User: The target is a DUF1257 domain-containing protein.

Target sequence: MSHISKIELEILDLETLIKACSRLGLTFHMGRRTFRYYGGTESCDHAIHVPSASYEIGVLQKEGKYELQWDDWSSGGLAKELGPGAGRLKQAYAIERVRKEAKANGYKITETTKENAIRITLSL

Starting minibinder: MEDIEKDPIIKLAKEGKLDIIIEFAPWDSKDPKANYFVLEVTDKNGKKTSKRFPAKNHLELAPLFEKIAELLR

Advisor: All structures and binding outcomes here are computed predictions, not assay measurements.

User: The first trial combines F24V and A25V. The binder's Phe24, in its first strand, rests against target Gln91, Ile95, Ile118 and Ile120, while the backbone of neighbouring Ala25 hydrogen-bonds to Gln91. What happens?

Advisor: The pair scores far below the starting design. Val24 keeps a backbone hydrogen bond to target Ile118 but no longer packs against it or Ile120, and Val25 loses the bond to Gln91. Valine is probably too short to replace the ring, although the two substitutions cannot be judged separately here.

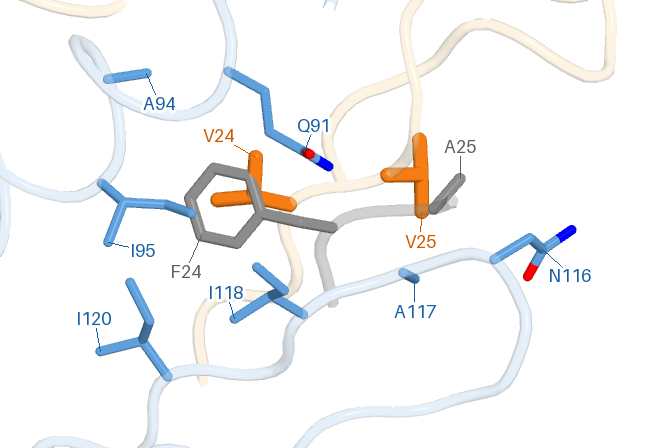
F24V and A25V, with old side chains in gray, new ones in orange and target residues, including Gln91, Ile95, Ile118 and Ile120, in blue. Here and below, any dashes link polar atoms that lie close in one sampled model; only those that persist from model to model count as bonds in the text.

User: What about P26Y? The binder's Pro26 sits in a loop against target Asn116 and Ala117.

Advisor: It scores about level with the start, which remains the incumbent. Tyr26 trades that packing for a backbone hydrogen bond with Asn116, and the two effects may cancel.

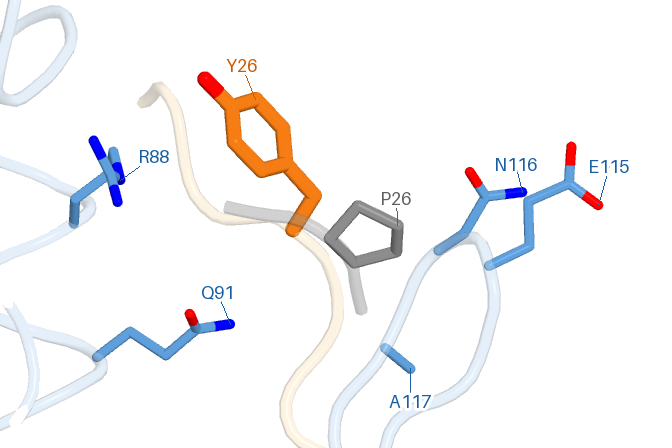
P26Y near target Glu115, Asn116 and Ala117.

User: The binder's Ile22 pairs its backbone with target Ile120, and its side chain meets Ile120 and Leu122. How does I22M do?

Advisor: Predicted binding is essentially unchanged, so isoleucine stays. Met22 keeps those contacts and reaches target Val98, while binder Phe24 loses touch with Gln91. Either hydrophobic side chain seems to suit this nonpolar patch.

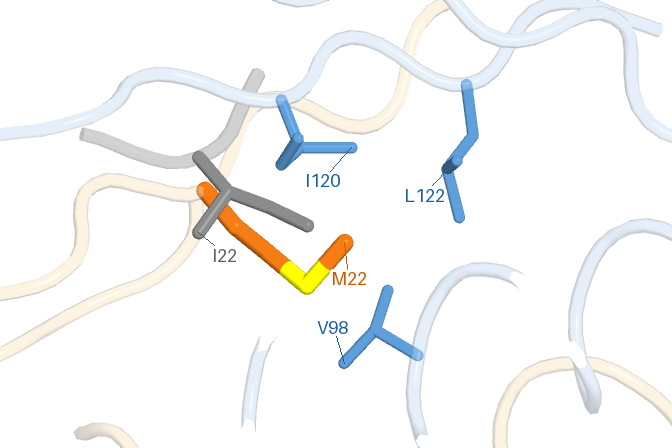
I22M beside target Val98, Ile120 and Leu122.

User: P54Y is in the binder's third strand, where Pro54 has no lasting contact with the target. What is the result?

Advisor: This substitution is predicted to boost binding and is carried forward. Tyr54 has no lasting target contact either, but the interface adjusts. Binder Tyr36 gains a hydrogen bond to target Arg119, and binder Pro63 and Phe65 settle against Arg97 and Glu101, respectively. Binder Ile22 loses its packing, and Asp19 its bond to target Ser123. Proline fits poorly in many strands, so replacing it may help indirectly through the binder's fold.

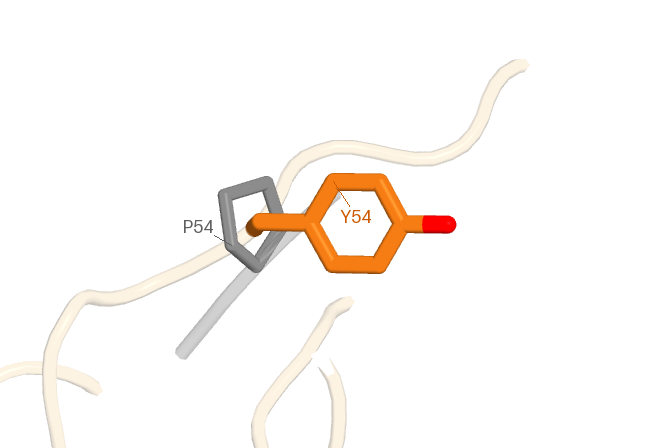
P54Y, with no target residue near enough to show.

User: On that new incumbent, what does A25L do? The binder's Ala25 holds target Gln91 through a backbone hydrogen bond.

Advisor: It scores below the incumbent. Leu25 preserves the bond, but binder Phe24 loses its packing with target Val98 and Ile118, and Tyr36 lets go of Arg119. Extra bulk in this loop may unseat the neighbouring ring.

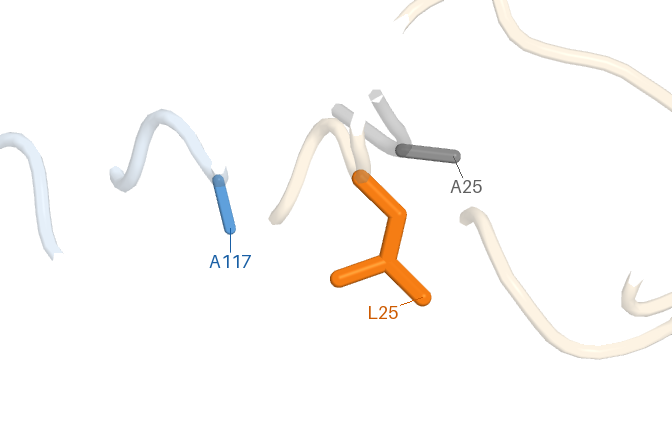
A25L next to target Ala117.

User: And L61V? Leu61, in the binder's second helix, only grazes target Val98.

Advisor: The two designs score alike, and leucine is retained. Val61 is just as marginal a contact, which may explain the tolerance. The bond from binder Tyr36 to target Arg119 disappears here too, as does Phe24's packing with Ile118, so those losses need not carry a penalty.

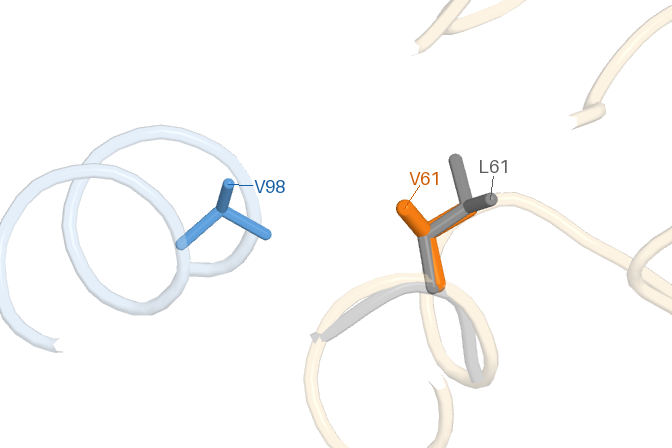
L61V near target Val98.

User: E66K reverses a charge on the same helix. Binder Glu66 forms a salt bridge with target Arg97, but also lies against the negatively charged Glu101. Which way does it go?

Advisor: The reversal is predicted to diminish binding. Lys66 still touches Glu101 but puts a positive charge near Arg97, and that repulsion is a likely cause. Nearby, binder Pro63 and Phe65 lose contact with target Arg97 and Val98, respectively.

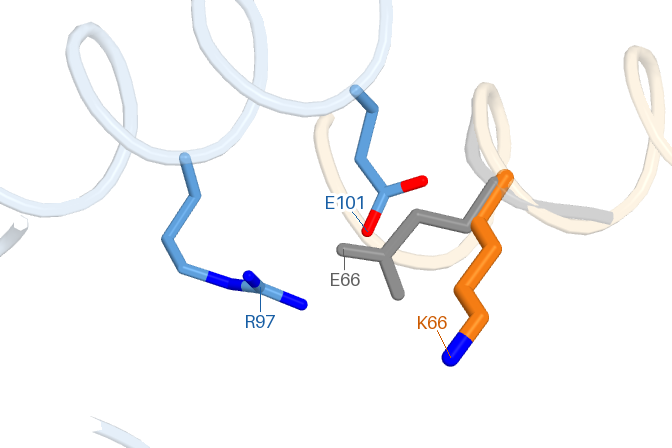
E66K with target Arg97 and Glu101.

User: How does A62G fare? The binder's Ala62 leans on target Arg97.

Advisor: It makes little predicted difference, and the incumbent stands. Gly62 only brushes target Arg97 and Val98, with the other contacts intact, suggesting that alanine's methyl group contributes little.

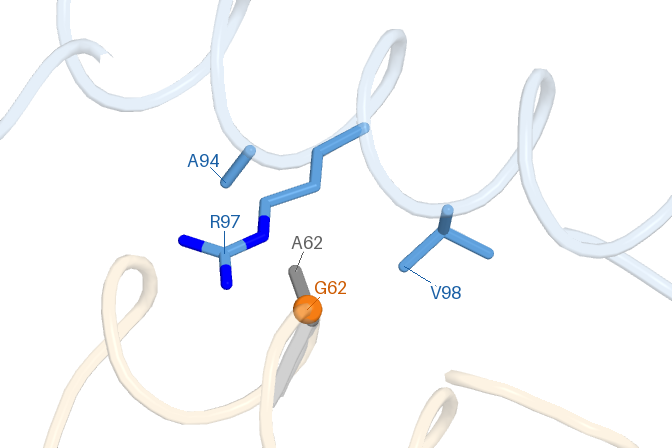
A62G facing target Ala94, Arg97 and Val98.

User: The binder's Phe65 reaches from the second helix to target Val98, Glu101, Ala102, Tyr107 and Leu122. What comes of F65I?

Advisor: Isoleucine scores below phenylalanine. Ile65 keeps Val98, Tyr107 and Leu122 as partners but loses Glu101 and Ala102. New hydrogen bonds, including a backbone bond to Tyr107, do not make up the difference. A broad ring probably covers this surface better, and beta-branched isoleucine is also less suited to a helix.

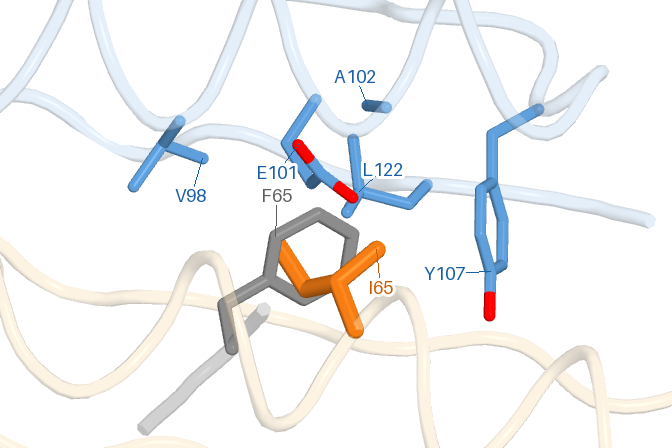
F65I among target Val98, Glu101, Ala102, Tyr107 and Leu122.

User: What about W27Y? Trp27, in a binder loop, spreads over target Gly83, Pro84, Gly87, Arg88 and Gln91.

Advisor: Predicted binding holds about steady, and tryptophan stays. Tyr27 covers Gly87, Arg88 and Gln91 without reaching Gly83 or Pro84. The smaller aromatic ring appears to supply the contacts that matter.

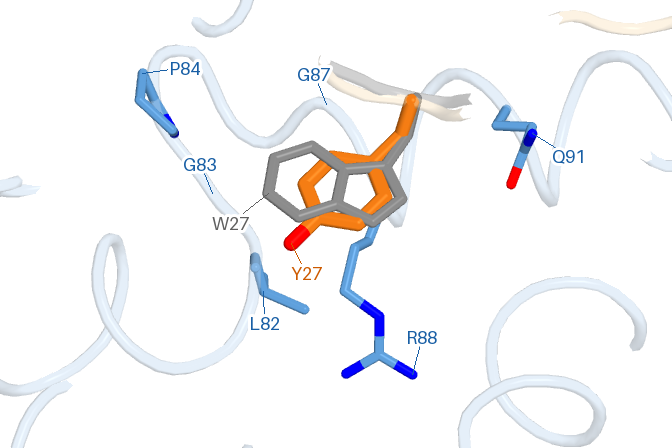
W27Y against target Gly83, Pro84, Gly87, Arg88 and Gln91.

User: E66Q puts a neutral side chain in place of binder Glu66, which bridges to target Arg97 and touches Glu101. How does it compare?

Advisor: It scores on a par with the incumbent and is not adopted. Gln66 lies against Glu101 with no salt bridge, and binder Pro63 and Phe65 lose the same contacts as with lysine. The bridge thus looks dispensable, perhaps because repulsion from Glu101 vanishes with it. Lysine's penalty more plausibly comes from its positive charge.

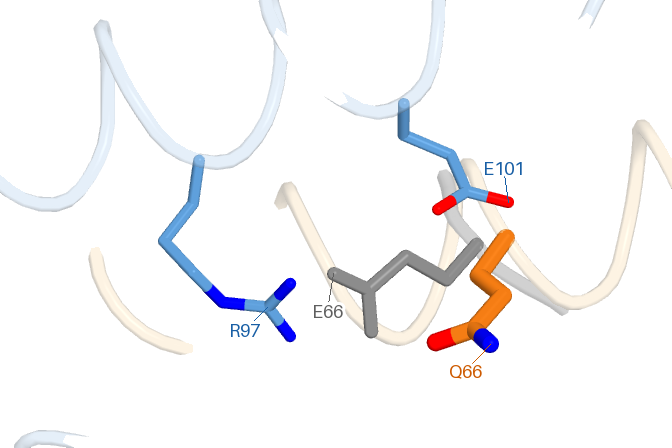
E66Q with target Arg97 and Glu101.

User: His58, in the binder's second helix, contacts target Lys90 and Gln91. What does H58F do?

Advisor: This trial scores below the incumbent. Phe58 leaves both partners and makes only glancing contact with target Val98, while binder Leu59 and Ala62 come away from Lys90 and Arg97. Histidine, being smaller and polar, may be a better match for these polar neighbours.

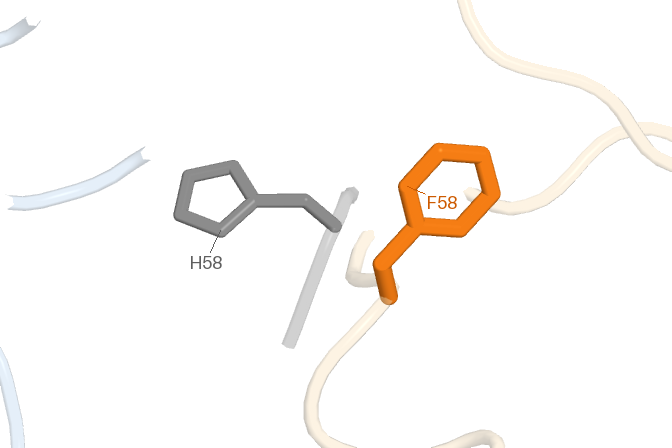
H58F, with the old binder overlaid on the new pose and no target residue close enough to show.

User: And F24H? In the incumbent, binder Phe24 sits among target Ala94, Ile95, Val98, Ile118 and Ile120, and its backbone pairs with Ile118.

Advisor: It is predicted to diminish binding sharply. The binder shifts, and His24 pairs with target Asn116 instead. Binder Ile20 and Ile22 lose their backbone bonds to Leu122 and Ile120, and binder Leu18 takes over the bond to Leu122. A polar ring seems unable to anchor the strand in this hydrophobic pocket, letting it slip out of register.

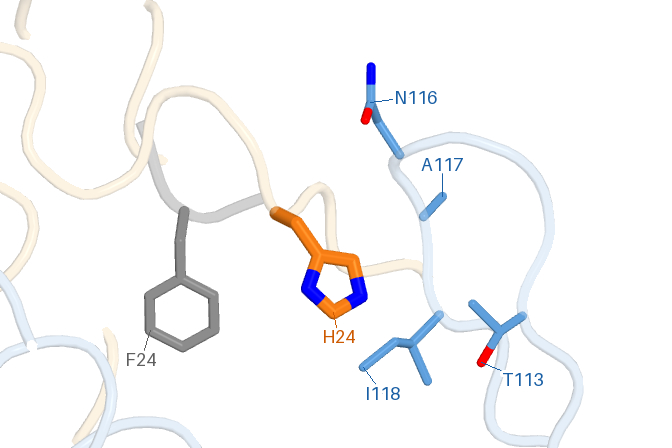
F24H near target Asn116, Ala117 and Ile118, with the old binder overlaid on the new pose.

User: I22P and P26F come together. Binder Ile22 shares a backbone hydrogen bond with target Ile120, and Pro26 rests on target Asn116 and Ala117. What is predicted?

Advisor: The variant scores far below the incumbent. Pro22 loses the bond, Phe26 finds no stable partner, and the binder residues between them shed contacts with target Arg119, Ile118 and Gln91. Proline has no amide hydrogen to donate, so broken strand pairing is a plausible cause, though this trial isolates neither substitution.

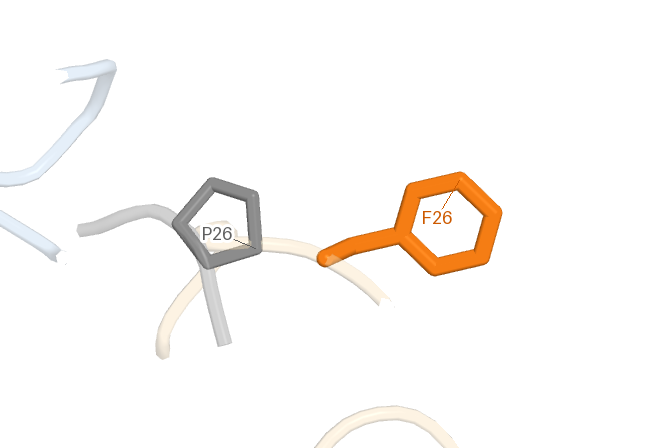
P26F, with the old binder overlaid on the new pose and no target residue within drawing range.

User: How about D19L? Asp19, in the binder's first strand, now only skims target Leu122 and Ser123.

Advisor: Leucine scores above aspartate, giving a new incumbent that also carries P54Y. Leu19 packs against target Thr121, with no contact changes elsewhere. It probably offers threonine's methyl group a nonpolar partner, and it generally suits a strand better than aspartate does.

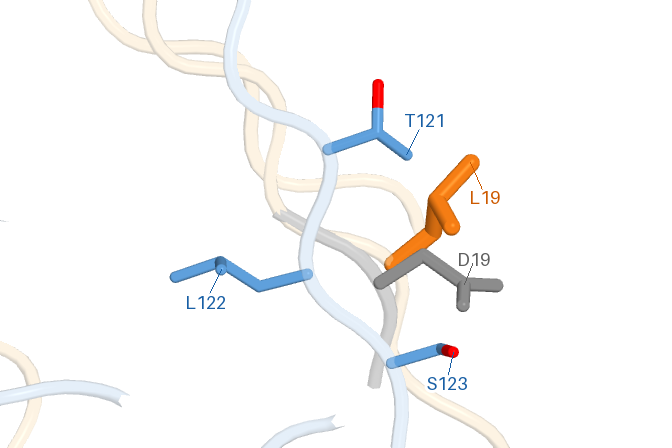
D19L alongside target Thr121, Leu122 and Ser123.

User: What happens when F37I and P63E are added to that design? Phe37, in the binder's second strand, has no persistent target contact, while Pro63, in its second helix, touches target Arg97.

Advisor: Together they are predicted to boost binding, and both are kept. Ile37 makes no persistent target contact and Glu63 scarcely reaches Arg97, so the contacts do not explain the gain. A more regular helix, attraction to Arg97 or better internal packing could contribute, but neither substitution can be credited alone.

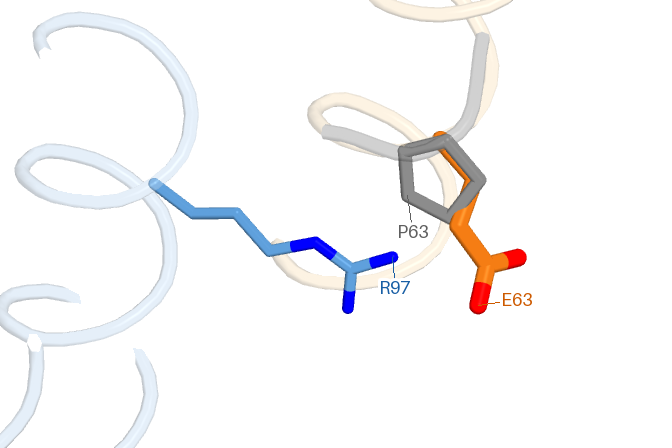
P63E near target Arg97.

User: Which design ranks highest overall, and what does this target want from a binder?

Advisor: The design carrying D19L, F37I, P54Y and P63E scores far above the start, with a confidently predicted interface.

Its sequence: MEDIEKDPIIKLAKEGKLLIIIEFAPWDSKDPKANYIVLEVTDKNGKKTSKRFYAKNHLELAELFEKIAELLR

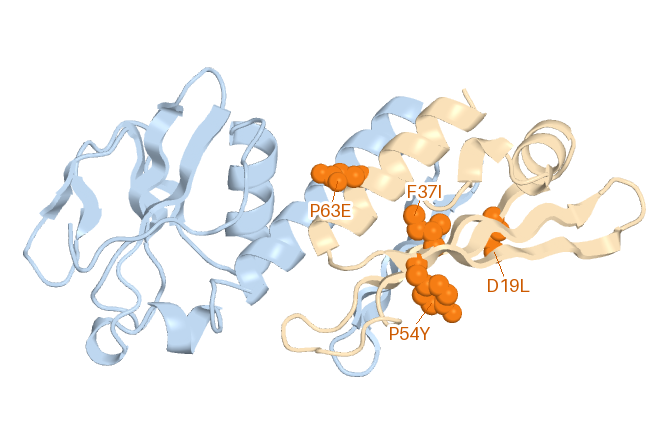
The whole final complex, with the target in pale blue, the binder in pale orange and side chains that differ from the start as orange spheres.

The predictions favor a binder strand whose positions 20, 22 and 24 pair backbone to backbone with target Leu122, Ile120 and Ile118. Binder Phe24 appears to anchor that strand among target Ile95, Val98, Ile118 and Ile120, while Phe65 lays another large hydrophobic ring across Val98, Ala102 and Leu122.

Around that core, they favor a binder with nonpolar leucine at 19, small alanine at 25, histidine at 58, and glutamate or glutamine at 66. Positions with little direct contact matter too: tyrosine is preferred to proline at 54, and Ile37 with Glu63 is favored as a pair. There is room for methionine at 22, tyrosine at 26 or 27, valine at 61 or glycine at 62.

They argue against replacing the binder's Phe24 with a smaller or polar residue, trimming Phe65 to isoleucine, adding bulk at 25, putting phenylalanine at 58 or placing a positive charge at 66 beside target Arg97. Proline within the pairing strand is probably best avoided as well.